# Designing a minibinder against archaeal Rpo11

The target was Rpo11, a subunit of the DNA-directed RNA polymerase of Archaea.

Target sequence: MSTQMKVRVLEKGRNLLKLEIENIDPIIFHMMNHHMENEPNVEISGYQIVHPMSNKYVYIIRVRRGTPKKYMIEALEKILKDLKEFKEELMSKVSR

Starting binder, 92 residues: MSEIKKLIDKVLDSENPEEVVVEEFKKESGSEDVEIDFDKGEVSPEVLELGGVLLALAILTVFFLKGKLSAETFEDRLESLEELRDVFIEEN

The site was largely helical. One long stretch of the target presented nonpolar L76, L80, L83, F86, L90, M91 and V94 among charged residues such as D82, K84, K87, E89 and K93. Another supplied I27, I28, H30 and M31, and strand and loop residues completed the surface. The binder met it through helices 1, 3, 4 and 5.

Each round introduced mutations into the best design so far, called the baseline. Every structure, and every gain, loss or lack of change in binding, was estimated by computation rather than measured.

1. P45I/F64S altered binder P45 in helix 3, which grazed target Y47, and binder F64 in helix 4, which lay against target L90, M91 and V94. Binding was expected to be weaker than that of the starting design, which remained the baseline. I45 found no lasting contact, and S64 kept only target L90. Uncovering the nonpolar patch probably contributed, although the two mutations were not separated.

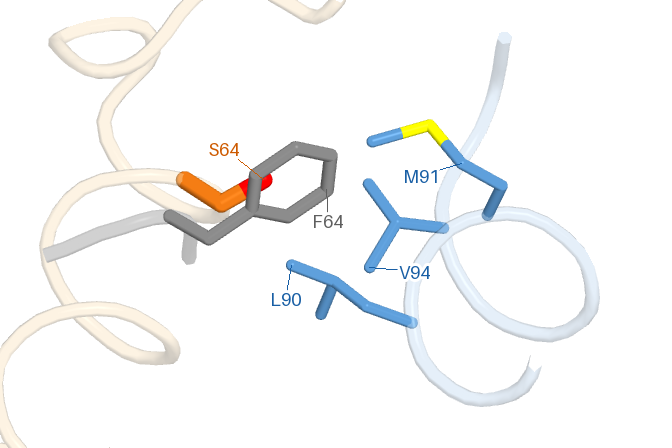
F64S beside target L90, M91 and V94, with the old side chain gray, the new one orange and target residues blue. Throughout, dashed lines are the polar contacts of just the one model drawn; some don't hold up in repeat predictions, and the text doesn't count them.

2. N92Q lengthened the binder's last residue, in a loop that only brushed target K69. The predicted effect on binding was neutral, and the baseline stood. Q92 made no persistent contact, suggesting that neither amide contributed much in this setting.

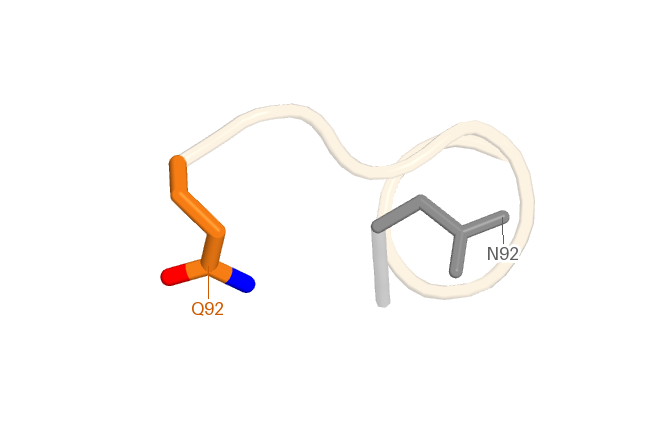
N92Q, with the old binder laid onto the new pose and no target residue near enough to draw.

3. L60P/L84I replaced two binder leucines: L60 in helix 4, against target I27 and F86, and L84 in helix 5, against target M5, V7 and L76. With both in place, the target was predicted to be engaged less well than by the baseline. No reliable pose emerged. Proline lacks the backbone hydrogen that a helix needs and was the likelier cause, though L84I could not be excluded.

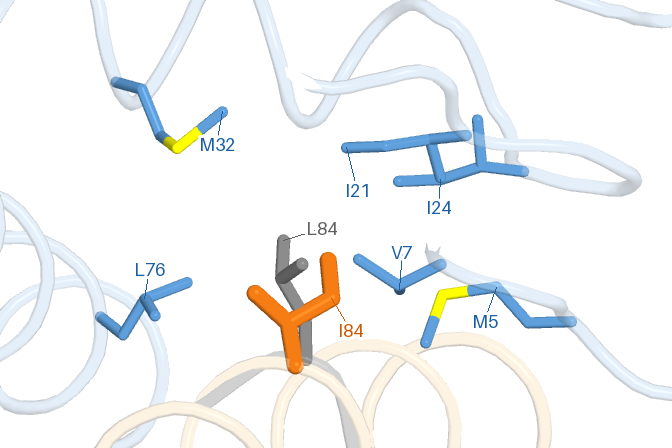
L84I among target M5, V7, I21, I24, M32 and L76.

4. E83Q removed a charge from binder helix 5, where E83 scarcely reached target Q4. Variant and baseline were computed to bind about equally, and the mutation was not kept. Q83 had no stable partner. Binder D76 gained packing and a hydrogen bond with target S2, apparently too peripheral to matter.

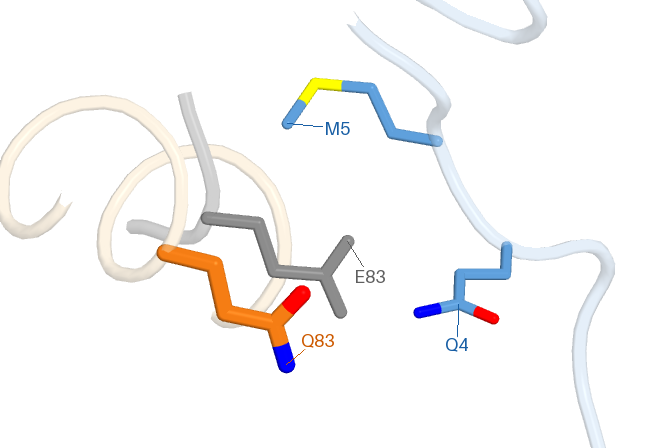
E83Q near target Q4 and M5.

5. I8P/L60H changed binder I8 in helix 1, which touched target F86, E89 and L90, and binder L60, which touched target I27 and F86. Expected binding was far weaker than the baseline's. The binder could not be placed with confidence. Proline may have disrupted helix 1, while histidine brought polarity to a nonpolar contact.

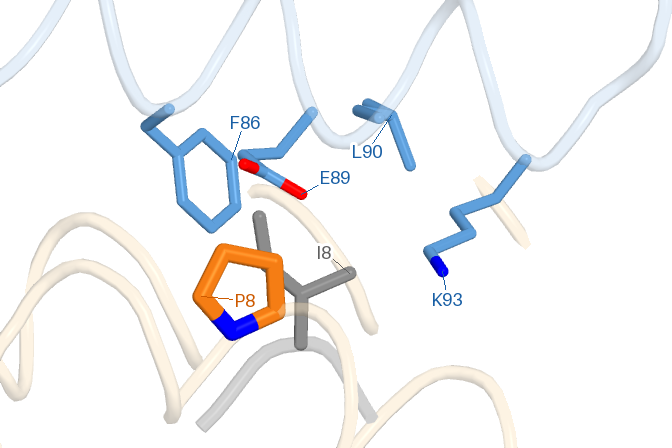
I8P with target F86, E89, L90 and K93.

6. G52S/L78I paired binder loop residue G52, just within reach of target H34, with helix 5 residue L78, which rested on target L83 and K84. The computed effect was an improvement, and the variant became the baseline. S52 grazed target H30, while I78 retained leucine's partners. Binder L12 gained target V94, and binder I4 lost target D82. These small shifts did not clearly explain the gain.

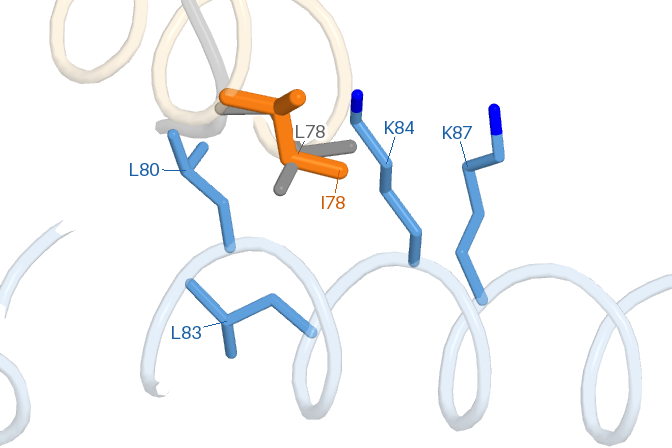
L78I beside target L80, L83, K84 and K87.

7. L12Q/L48F changed binder L12 in helix 1, against target K93 and V94, and binder L48 in helix 3, against target P26, I27 and H30, with a backbone hydrogen bond to the last. Modelled engagement was worse than with the baseline. F48 preserved those contacts, but Q12 lost target V94. That loss, or the bulkier ring, may have outweighed packing gained elsewhere.

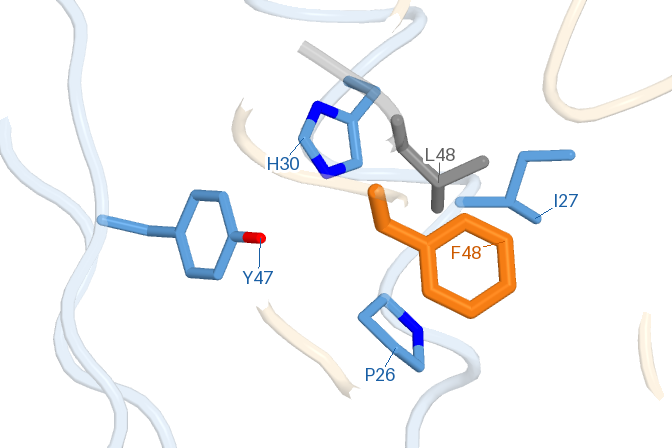
L48F with target P26, I27, H30 and Y47.

8. R85I/N92H replaced binder R85 in helix 5, lying along target L76, E77 and L80, and binder N92, by then hydrogen-bonded to target K69. Against the baseline, the variant was predicted to bind far more weakly. I85 met target I28, L76, I79 and L80, and H92 made a backbone hydrogen bond to target K69. However, the pose shifted, and binder L12 and L48 lost packing. Local contacts apparently came at the expense of the wider fit.

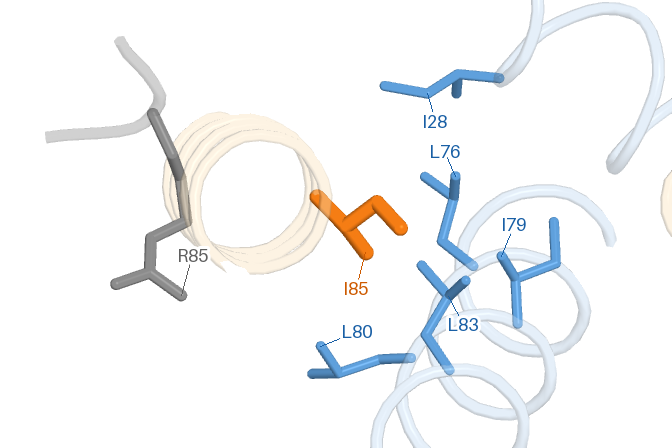
R85I near target I28, L76, I79, L80 and L83, with the old binder laid onto the new pose.

9. D9N/L57P altered binder D9 in helix 1, salt-bridged to target K93, and binder L57 in helix 4, against target F86. Binding was expected to fall far below the baseline's. No dependable pose was found. Removal of the charge and a proline within the helix were both plausible causes.

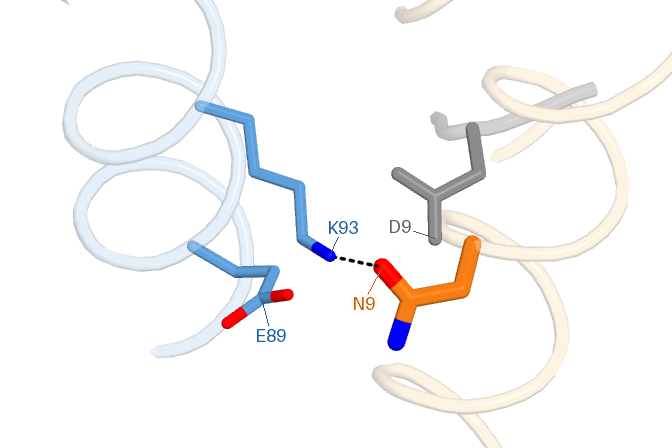
D9N beside target E89 and K93.

10. K5E/I8K reversed the charge of binder K5 in helix 1, which touched target E89 and lay near the like charge of target K93. It also replaced binder I8, against target F86, E89 and L90. The predicted effect, judged against the baseline, was a large reduction. The pose was uncertain, but placing lysine against nonpolar residues probably cost more than any relief of repulsion.

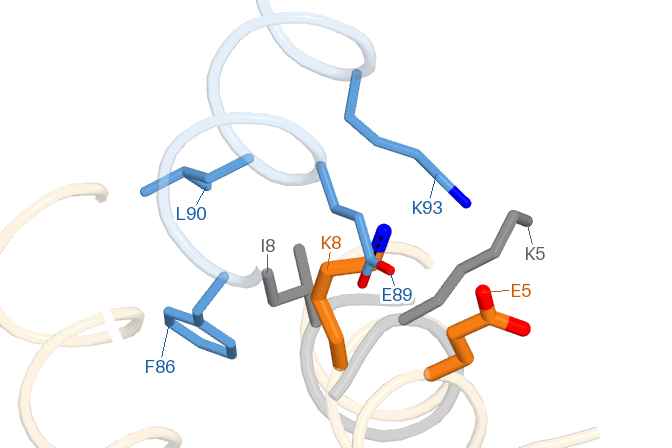
I8K and K5E with target F86, E89, L90 and K93.

11. L48G/F64A trimmed binder L48, which covered target P26, I27 and H30, and binder F64, which covered target L90, M91 and V94. In the prediction, the target was engaged far worse than by the baseline. G48 merely brushed target H30, as A64 did target L90, and binder L12, V53 and I78 also lost contacts. The small residues probably left both patches poorly covered.

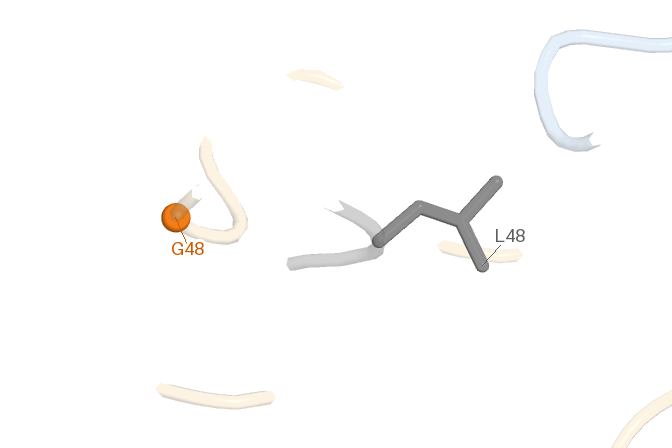
L48G, with the old binder laid onto the new pose and no target residue close enough to show.

12. F74L/E90L changed two residues of binder helix 5: F74, against target L83, F86 and K87, and E90, which had no regular partner. The variant was computed to bind more tightly than the baseline and replaced it. L74 kept target F86 and K87, while binder L90 made no steady contact. Binder I4 regained target D82, and binder E75 packed against target K87. The smaller residue at 74 may have allowed closer seating, but neither mutation was tested alone.

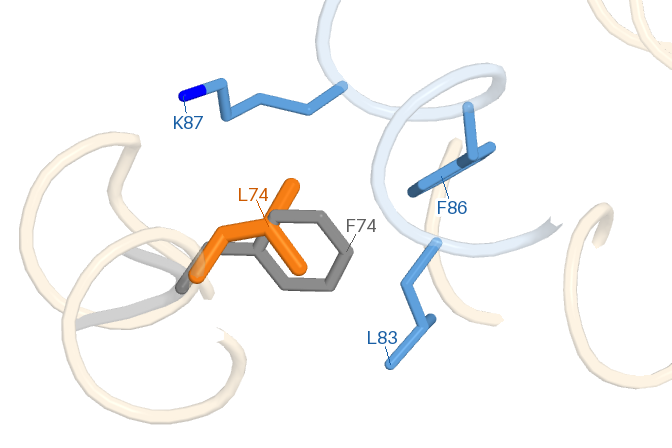
F74L beside target L83, F86 and K87.

13. K5N/I8W replaced binder K5, against target E89, and binder I8, against target F86, E89 and L90. Expected binding was far weaker than the baseline's. N5 made only glancing contacts, W8 exchanged target L90 for K93, and binder I4 lost target D82, E85 and F86. The large indole may have levered the start of helix 1 away.

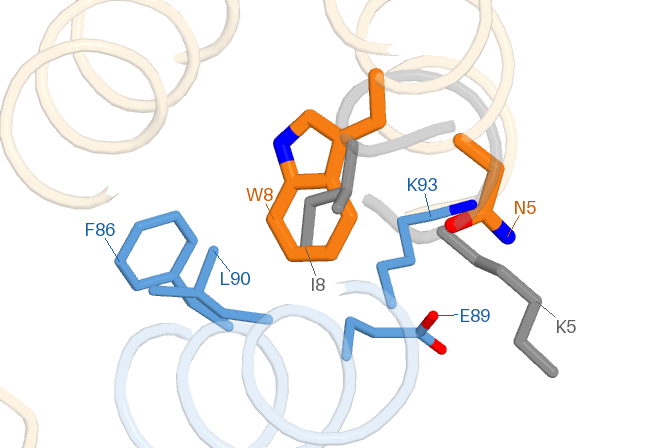
I8W and K5N with target F86, E89, L90 and K93.

14. A71W/R85H, both in binder helix 5, changed A71, touching target M91, and R85, touching target L76, E77 and L80. The computed effect was neutral, so the baseline was retained. W71 added target L90, but binder F64 lost target M91. H85 met target I73, L76 and E77, hydrogen-bonding to the last. Gains and losses seemed to cancel.

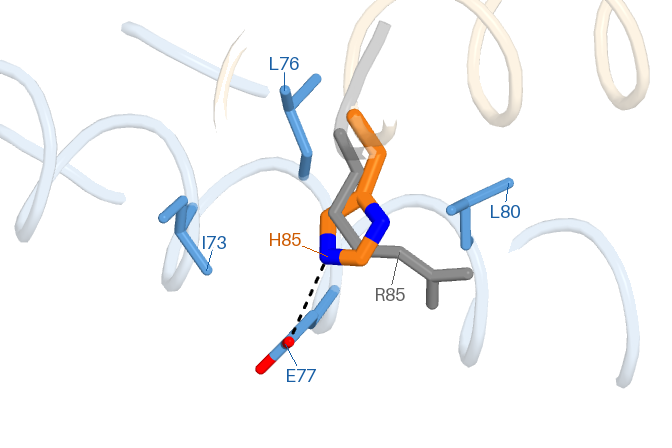
R85H with target I73, L76, E77 and L80.

15. L57R/L81Y replaced binder L57, against target F86, and binder L81 in helix 5, against target I28 and L80. Modelled engagement was far poorer than with the baseline. R57 left target F86 for a salt bridge with target D82, and Y81 spread across target I24, I28, M31, I79, L80 and L83. Binder I4 again lost its contacts, suggesting that the larger side chains displaced useful packing.

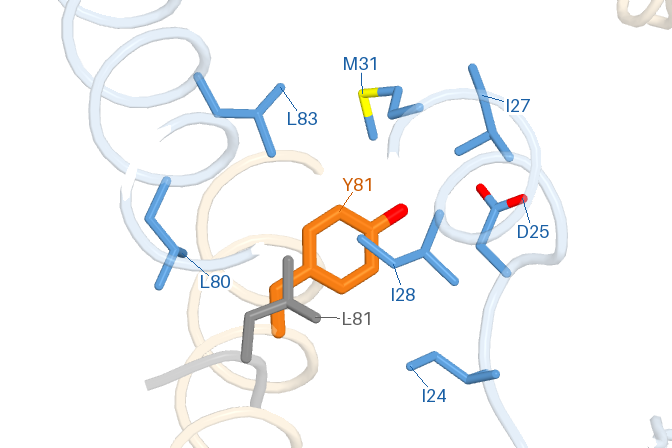
L81Y among target I24, D25, I27, I28, M31, L80 and L83.

16. I89L altered binder I89, late in helix 5, which rested on target I73. The variant and the baseline were predicted to bind alike, and the mutation was dropped. L89 kept that partner, and binder F88 gained packing with target K69. Either isomer appeared adequate.

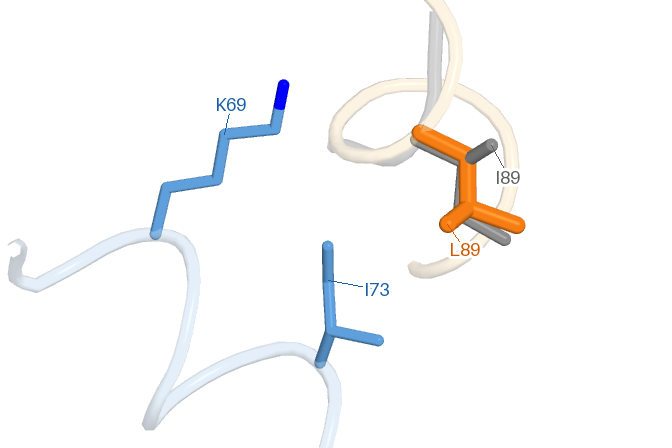
I89L beside target K69 and I73.

17. E83I made binder E83, which had no sustained target contact, nonpolar. Binding was expected to be on par with that of the baseline, which stayed. I83 likewise found no partner. Binder M1 replaced binder I4 against target E85, and binder E75 lost its salt bridge to target K87. As in round 4, position 83 seemed to matter little.

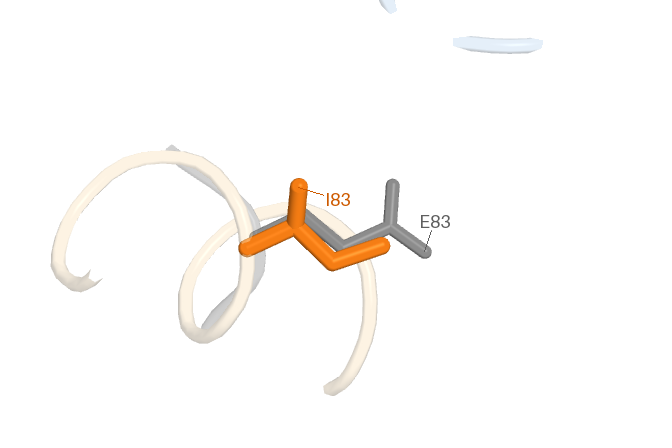
E83I, with no target residue near enough to draw.

18. F88Y added a hydroxyl to binder F88 in helix 5, which nestled among target L17, M72, I73 and L76 and made a backbone hydrogen bond to target K69. The predicted effect was an improvement, giving a new baseline. Yet Y88 held no steady contact, and binder E75 and R85 lost some packing. The contacts did not explain this result.

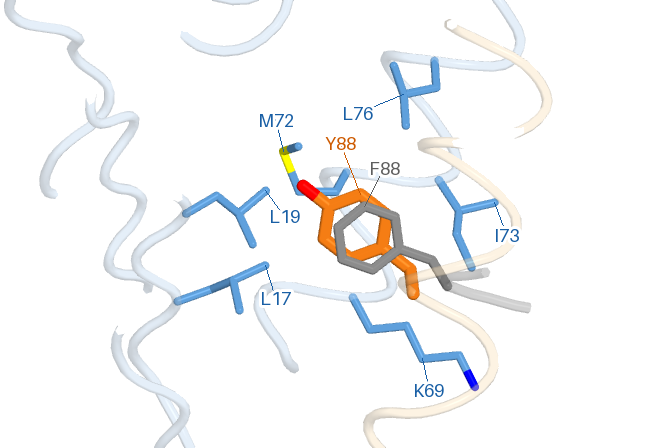
F88Y with target L17, L19, K69, M72, I73 and L76.

19. K5S/L81V shortened binder K5, against target E89 and near target K93, and binder L81, against target I28 and L80. With both in place, the target was predicted to be engaged better than by the baseline, and the pair was kept. S5 hydrogen-bonded to target E89 and K93, while V81 added target L76 and I79, although binder S80 and L84 lost some packing. Relief of charge repulsion, a closer nonpolar fit, or both may have helped.

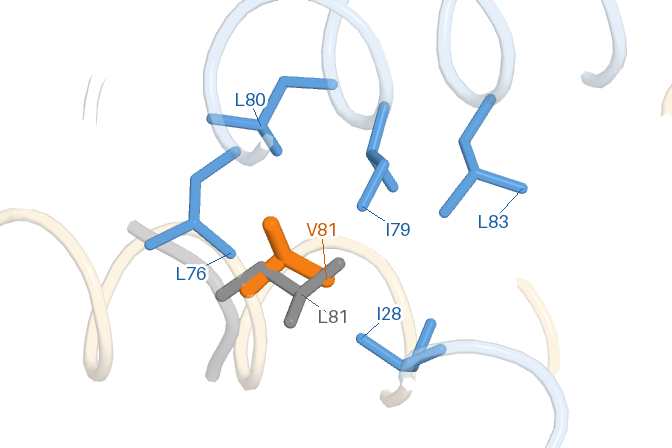
L81V among target I28, L76, I79, L80 and L83.

The best design came from round 19 and carried K5S/G52S/F74L/L78I/L81V/F88Y/E90L. It was predicted to bind far better than the starting design, with a confidently modelled interface. In that model, binder Y88 lay against target M5 and V7, while binder L90 touched target I73 and made a backbone hydrogen bond to target K69.

Final sequence: MSEISKLIDKVLDSENPEEVVVEEFKKESGSEDVEIDFDKGEVSPEVLELGSVLLALAILTVFFLKGKLSAETLEDRIESVEELRDVYILEN

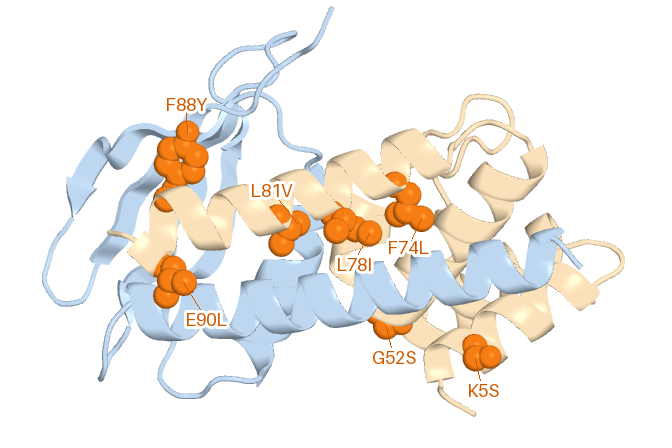
The final complex, with the target pale blue, the binder pale orange and side chains that differ from the start as orange spheres.

The predictions favored nonpolar cover for target F86 and the neighboring L90, M91 and V94, supplied by binder I4, I8, L12, L57, L60, F64 and L74. They also favored leucine at binder position 48, beside target H30, and compact aliphatic residues at binder positions 78 and 81. Around this core, a small hydrogen-bonding residue suited binder position 5, and binder D9, E75, R77 and E82 paired with target K93, K87, D25 and K84, respectively. Tyrosine was preferred to phenylalanine at binder position 88, whereas positions 83 and 89 tolerated the substitutions tried.

The predictions disfavored variants with proline in an interface helix, polar or charged residues facing target F86, small residues at binder positions 48 and 64, or large rings at 8 and 81. Because those mutations came in pairs, their individual roles remained inferences. Added contacts were no guarantee of better predicted binding, especially when the pose shifted or helix 1 lost much of its packing.